Nanobody variants against a DUF218 protein from Anaerostipes

A tryptophan in a loop stands out at this site on a DUF218 domain-containing protein from Anaerostipes, a surface that also includes helices and strands. Nothing here is measured in a lab: structures and outcomes alike are computed predictions.

The target sequence: MKTGFISDVNQIAGFLAERNIETLSRETLKAVSGQEQADAVLVFGNDLPYTAEFASEVFKKGIAKKMIFCGGIGHSTGRLRKAVGESPAYPWDTQELEDLTEAEIYARIACQIYKTDPADIYLDKESTNSGENAENALKIIKEHGIGKQILILIQDPLLQKRASASLKRYETESRIISYAPFIPRLKEDGAWQTEIKNLWSRERMLQLILGEISRLRDDENGYGPRGKDFIVHVDVPEPVIGAYERLKKEYPEIESGAR

The starting nanobody: EVQLVESGGRLVRTGGSLRLSCAASGYTISTYAMGWFRQAPGKEREVVAAIYPVLLVTWYADSVKGRFTISRDNAKNTVYLQMNSLKPEDTAVYYCARGGKGTYHGPSDFDADYWGQGTQVTVSS

Predicted starting complex, target first:
Amino acid sequence: MKTGFISDVNQIAGFLAERNIETLSRETLKAVSGQEQADAVLVFGNDLPYTAEFASEVFKKGIAKKMIFCGGIGHSTGRLRKAVGESPAYPWDTQELEDLTEAEIYARIACQIYKTDPADIYLDKESTNSGENAENALKIIKEHGIGKQILILIQDPLLQKRASASLKRYETESRIISYAPFIPRLKEDGAWQTEIKNLWSRERMLQLILGEISRLRDDENGYGPRGKDFIVHVDVPEPVIGAYERLKKEYPEIESGAR
Amino acid sequence: EVQLVESGGRLVRTGGSLRLSCAASGYTISTYAMGWFRQAPGKEREVVAAIYPVLLVTWYADSVKGRFTISRDNAKNTVYLQMNSLKPEDTAVYYCARGGKGTYHGPSDFDADYWGQGTQVTVSS
């Protein structure tokens, strides 16, 4: 076992899995915003079926008035289809999902597993990156007269920080509640602390966390204003940078993954 | 060519039950939204029930909710409407229709492109 690997992964994952409110409830939302409901919960496309399950629970609890699922067909779509189609938790096999976008798979989970009324769901079936997720979600909000005073953003916990920074790049008037569906943490034996199933492979997790830090660092190579200007500025703490540099040195063969 | 053929319409007394069938040919129903519409004398045609393959959901007009059930049998390429607790206001010609590909819920997105000939349902007092 590599000394410090678990600590370094946990340092980065804890930073990436943004929650800008301690608990997500009608009570805490009222305390921070004056309202018990957000206008919408936004779910950006990713590898994990759990993001749709968590967002569906949030909606079932009456914390948001509408659900918006974003995600077309992209590099991660095959992983999502496999995670759903091979899991005993879902009644569909991979073949039944072949023609569905990420947004459609998420909406099917919401409707079939959580019995969400499809009239409360909106789909962006076209987007293939976080910037497009943000733009298309905001377009849906405008076109359907959905309010935007309070928006909840849910994404893969390892993508949550950048998803939030992407949305803030396009939306400056809304209160954005960034709430990772869980905080990923490795135990001493290398297993995830959570019992959530259908998570990342070790290799995929490393691709995500290393790629996300490189994109979030506001330098010439990142996505911030000093680089590509795709996201607002994000401060990456020195301990997180240190963990990133150690892991990058330890696993030089790992290439950063696109969303 | 796409064809939709309804059957099963007849005279039934109030409180009775009836099952309509819509046999589709020329395409496979499993990937399309399918719906039942009705038109009473002197009234506009209205959507009664729909079934959507993408989200695997159904939709019902408020006037029939709890009494009517839409279903399909992909192996027989057939859509059904089970009508229970029939009322005189259910009297109409019932039409089977195919919705546009990619339609995922609700009557506003249905966008019917093919229609059957219709089958008469009459509910007597």
């Amino acid at each position: 076992m590599k000394t410090g690997f678990i600590s370094d992964v946990n340092q980065i994952a804890g930073f990436l899995a943004e929650r800008n409110i301690e608990t997500l409830s009608r009570e805490t939302l009222k305390a921070v915003s004056g309202q018990e409901q957000a206008d919408a919960v936004l779910v950006f496309g990713n590898d994990l079926p759990y993001t749709a399950e968590f967002a569906s629970e949030v909606f079932k609890k009456g914390i948001a008035k509408k659900m918006i699922f974003c995600g077309g067909i992209g590099h991660s779509t095959g992983r999502l289809r496999k995670a759903v189609g091979e899991s005993p938790a879902y009644p569909w096999d991979t073949q039944e999902l072949e023609d569905l976008t990420e947004a459609e798979i998420y909406a099917r989970i919401a409707c079939q597993i959580y019995k969400t009324d499809p009239a409360d769901i909106y789909l962006d079936k076209e987007s293939t990156n976080s910037g497009e997720n943000a733009e298309n979600a905001l377009k849906i909000i405008k076109e359907h007269g959905i309010g935007k005073q309070i928006l909840i953003l849910i994404q893969d916990p390892l993508l949550q920080k950048r998803a939030s920074a992407s949305l803030k790049r396009y939306e400056t008037e809304s209160r954005i509640i960034s709430y990772a569906p869980f905080i990923p943490r490795l135990k001493e034996d290398g297993a995830w602390q959570t019992e959530i199933k259908n998570l990342w492979s070790r290799e995929r997790m490393l691709q995500l966390i290393l790629g996300e830090i490189s994109r979030l660092r506001d330098d010439e190579n990142g996505y911030g204003p000093r680089g590509k200007d795709f996201i607002v500025h994000v401060d990456v703490p020195e301990p997180v940078i240190g963990a990133y540099e150690r892991l990058k040195k330890e696993y030089p063969e790992i290439e950063s993954g696109a969303r | 060519e796409v064809q939709l053929v309804e059957s099963g319409g007849r005279l039934v007394r109030t409180g009775g039950s009836l099952r309509l069938s819509c046999a589709a040919s020329g395409y496979t129903i499993s990937t399309y939204a399918m719906g039942w519409f009705r038109q009473a004398p002197g009234k506009e045609r209205e959507v009664v029930a729909a079934i959507y393959p993408v989200l695997l959901v159904t939709w019902y007009a408020d006037s029939v909710k709890g009494r009517f059930t839409i279903s399909r049998d992909n192996a027989k390429n057939t859509v059904y409407l089970q009508m229970n607790s029939l009322k005189p206001e259910d009297t109409a010609v019932y039409y089977c229709a195919r919705g546009g590909k990619g339609t995922y819920h609700g009557p506003s997105d249905f966008d019917a492109d093919y229609w059957g000939q219709g089958t008469q349902v009459t509910v007597s007092s």

Numbering runs sequentially along each chain, not by an antibody scheme. At the start, the binder's CDR2 residues V54, L55, L56 and V57 lie along the target helix bearing E104, A107, R108, C111 and Q112, and also reach the target's W92 and P118.

What does L56S do, given that the binder's leucine rests against target W92, R108 and Q112, with a backbone hydrogen bond to Q112? Predicted binding is far weaker, and no reliable pose emerges. Serine is probably too small and polar to cover the tryptophan ring and the carbon stems of the other two side chains.

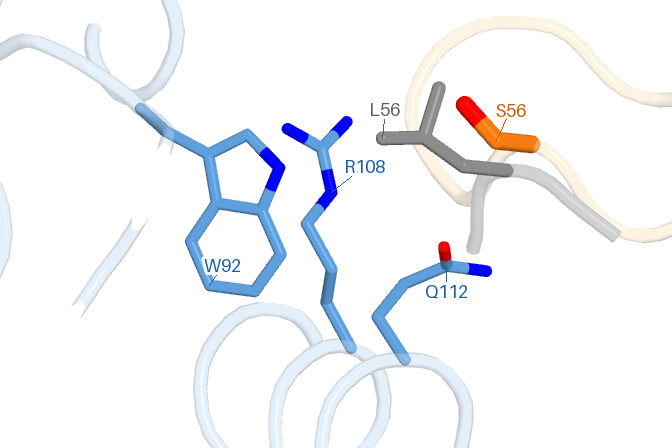
L56S overlaid on the earlier pose by target W92, R108 and Q112, with the old side chain gray, the new one orange and target residues blue. Here and below, any dashes link polar atoms that lie close in one sampled model; some don't hold up in repeat predictions, and the text doesn't count them.

How about L56N/G99S, which puts an amide in the same niche and changes a CDR3 glycine with no lasting target contact? Predicted affinity is much lower than for the start, and the binder's placement is uncertain. Asparagine is near leucine in size but polar, a plausible cause, though the mutations are not separated.

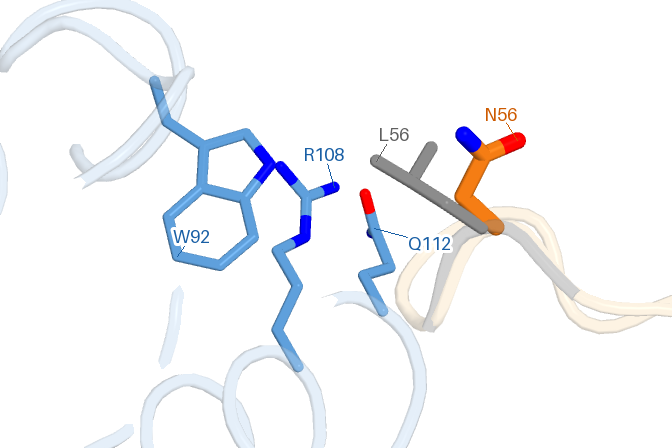
L56N beside target W92, R108 and Q112.

Is the answer different for L56N/Y104A, which instead trims a CDR3 tyrosine that has no consistent contact? Again predicted binding is greatly reduced, without a dependable pose. Suspicion falls on the shared loss of leucine.

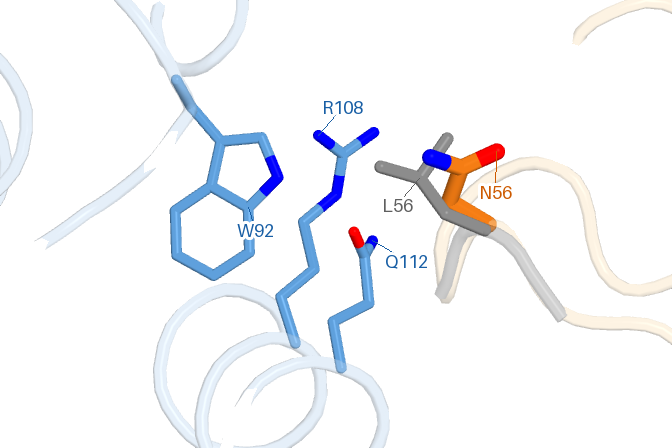
The L56N mutation of this variant, with target W92, R108 and Q112.

What if L56Y alone offers target W92 an aromatic neighbour in place of leucine? Predicted binding is far weaker than the start's. There is no trustworthy pose to inspect, but tyrosine may be too long and rigid for the space that a branched side chain fills.

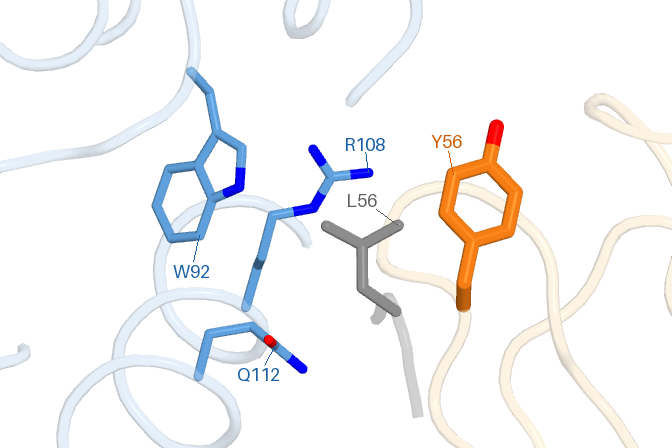
L56Y laid onto the earlier pose, with target W92, R108 and Q112.

In CDR3, G102 grazes target K125, and H105 grazes target A119 and I121. What follows from G102Y/H105F? Predicted affinity is much lower, and the new contacts cannot be assigned. The loop may need glycine's flexibility, histidine's polar ring, or both.

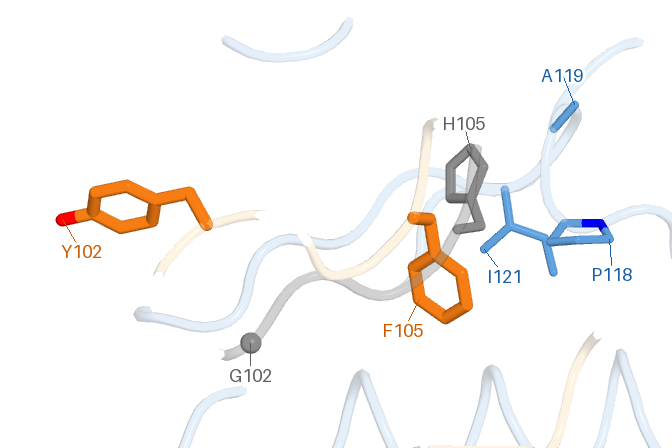
G102Y/H105F on the earlier pose, near target P118, A119 and I121.

The binder's V54 leans on target E104 and has a backbone hydrogen bond to R108. How does V54S/L56G fare, changing that valine along with the leucine beside target W92? Predicted binding is greatly reduced, with no settled pose. Glycine removes all of leucine's side-chain packing, but this pair alone cannot show what each mutation contributes.

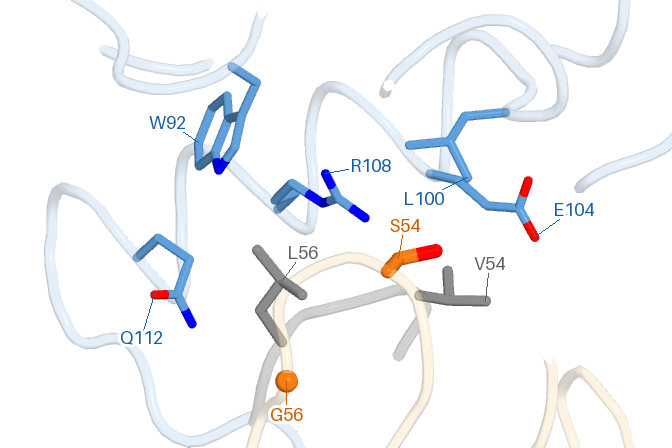
V54S/L56G on the earlier pose, with target W92, L100, E104, R108 and Q112.

What happens when H105D puts an acid where histidine brushes target A119 and I121? Predicted binding is weaker than for the start. The aspartate keeps no regular contact with the target, perhaps because it is shorter and, being charged, favors water.

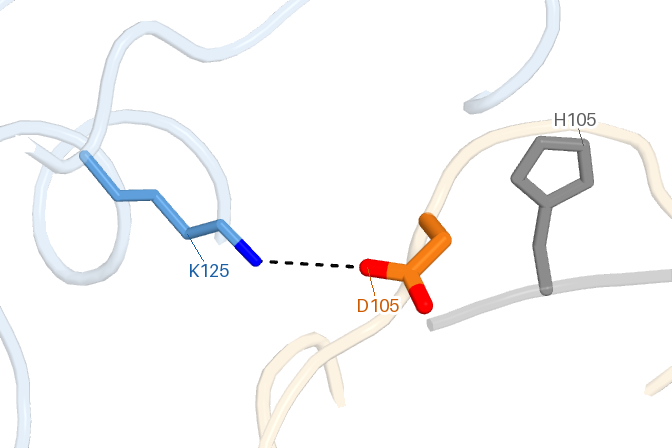
H105D with target K125, the old binder laid onto the new pose.

How does L56G/T103S compare, removing the side chain against target W92, R108 and Q112 while trimming a CDR3 threonine with no persistent contact? Predicted affinity is far lower, and no pose is credible. The missing leucine is the likelier cause, in line with the single mutations there.

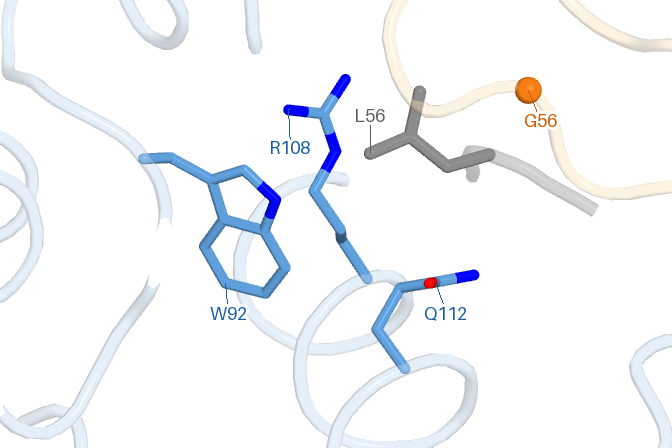
L56G on the earlier pose, facing target W92, R108 and Q112.

What comes of V54I/G102Y, which enlarges both the valine against target E104 and the glycine near target K125? Predicted binding is much weaker, with the placement unresolved. Crowding at either position is possible. Both variants containing G102Y fare badly, but neither isolates it.

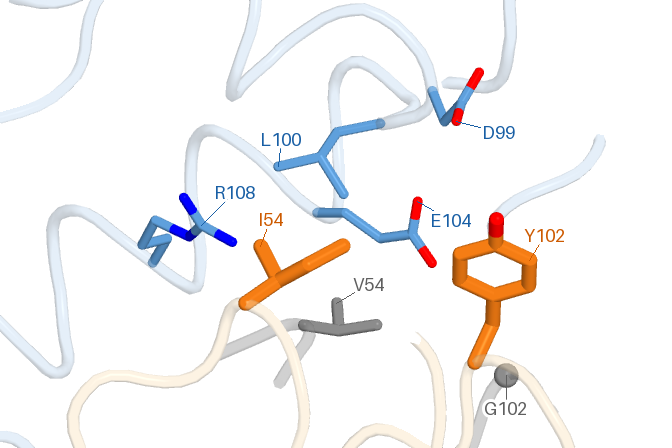
V54I/G102Y on the earlier pose, with target D99, L100, E104 and R108.

And L56Q/Y104W, which swaps the leucine beside target W92 for a longer amide and enlarges the unengaged CDR3 tyrosine? Predicted binding is sharply reduced relative to the start, and no clear pose results. Glutamine probably cannot supply leucine's compact nonpolar surface, although the new tryptophan may also cost something.

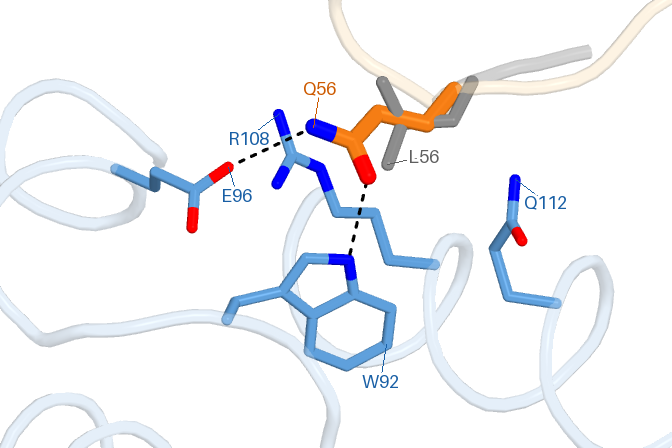
L56Q among target W92, E96, R108 and Q112.

What does V54S do alone, replacing the valine that leans on target E104? Predicted binding is far stronger, and this becomes the best design so far. Serine still sits against E104 and keeps the backbone bond to R108, but it also hydrogen-bonds to E104. A hydroxyl likely suits that carboxylate better than valine's methyl groups do.

The pose also shifts, and CDR3 gains hydrogen bonds: from the K101 backbone to target K125, between the backbones of Y104 and target L123, and from H105 to target H144. In hindsight, the loss in V54S/L56G traces to the glycine.

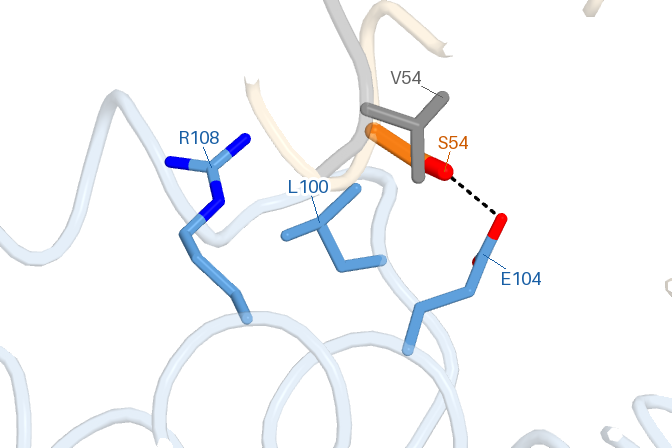
V54S with target L100, E104 and R108.

With S54 carried forward, the binder's T103 lightly touches target L123 and K125, and L56 still meets W92, R108 and Q112. What does L56G/T103G do here? Predicted affinity is far lower than for the best design so far, and the pose becomes unreliable. The added hydrogen bonds apparently cannot make up for the leucine, though a looser CDR3 may contribute.

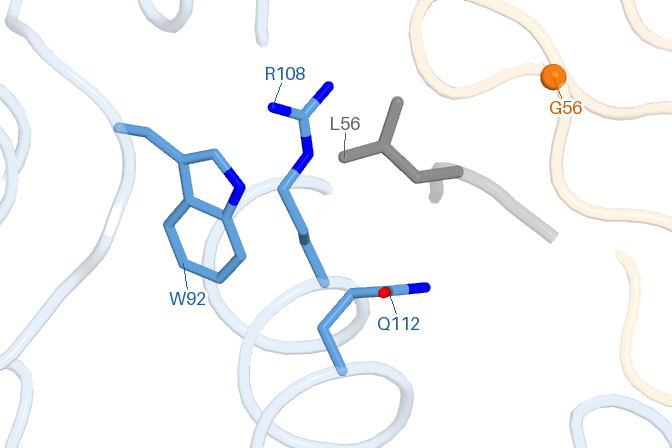
L56G laid onto the preceding design's pose, by target W92, R108 and Q112.

What about T103S/P107G, which trims that same threonine and removes a CDR3 proline lying against target P118 and A119? Predicted binding is improved, and both mutations are kept alongside S54. S103 skims target L123, D124, K125 and I140, G107 only brushes P118 and A119, and the binder's L55 regains its packing against target C111. Smaller residues may let the loop settle more comfortably, but these light contacts do not clearly explain the gain, and neither mutation can claim it alone.

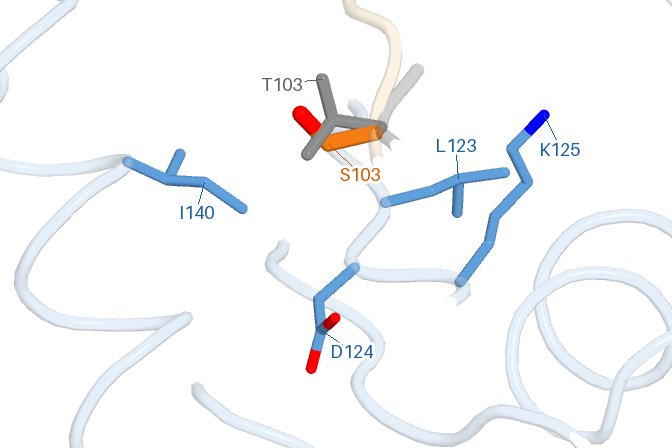
T103S with target L123, D124, K125 and I140.

Neither S108 nor D111 in the binder's CDR3 holds a stable contact with the target. What is the effect of S108P/D111R? Predicted affinity is higher than for the best design so far, and both are retained. P108 now rests on target A119, and R111 lies against target H144. Proline may stiffen the loop while adding nonpolar surface, and arginine reaches farther than aspartate, though their separate shares are unknown.

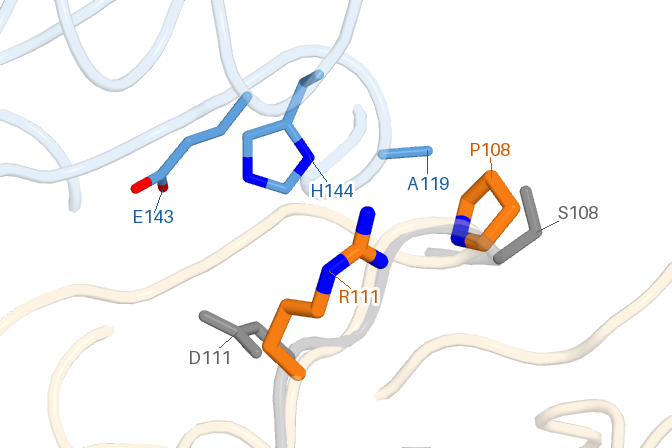
S108P/D111R with target A119, E143 and H144.

The best design overall is V54S/T103S/P107G/S108P/D111R, with a confidently modelled interface and far stronger predicted binding than the start.

Its sequence: EVQLVESGGRLVRTGGSLRLSCAASGYTISTYAMGWFRQAPGKEREVVAAIYPSLLVTWYADSVKGRFTISRDNAKNTVYLQMNSLKPEDTAVYYCARGGKGSYHGGPDFRADYWGQGTQVTVSS

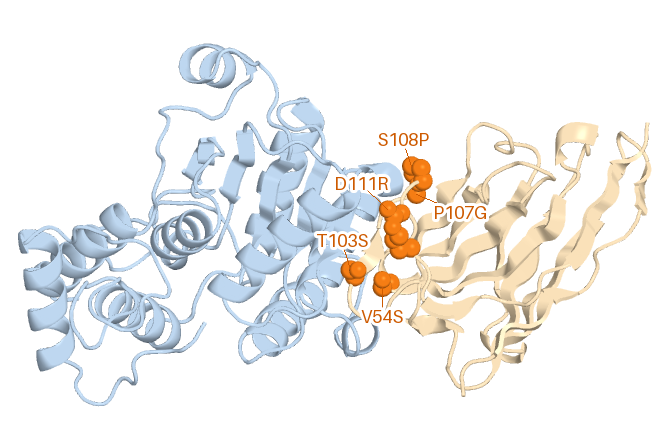
The whole final complex, with the target pale blue, the binder pale orange and side chains that differ from the start as orange spheres.

The predictions favor a binder that holds the target helix with CDR2. Position 54 does best with a small hydroxyl side chain for target E104, and position 56 with leucine against target W92, R108 and Q112. Beside them, the binder's nonpolar L55, V57 and W59 cover target A107, C111, P118 and A119, although no variant tests these positions.

In CDR3, the predictions favor backbone pairing of G102, Y104 and G106 with target K125, L123 and I121, respectively. Polar side chains add hydrogen bonds, H105 to target H144 and D109 to target Y122. Small residues at 103 and 107 are favored as a pair, as are proline at 108 and arginine at 111. The changes to avoid are small, polar or aromatic replacements for L56, aspartate at 105 and, on evidence from paired mutations only, a bulky ring at 102.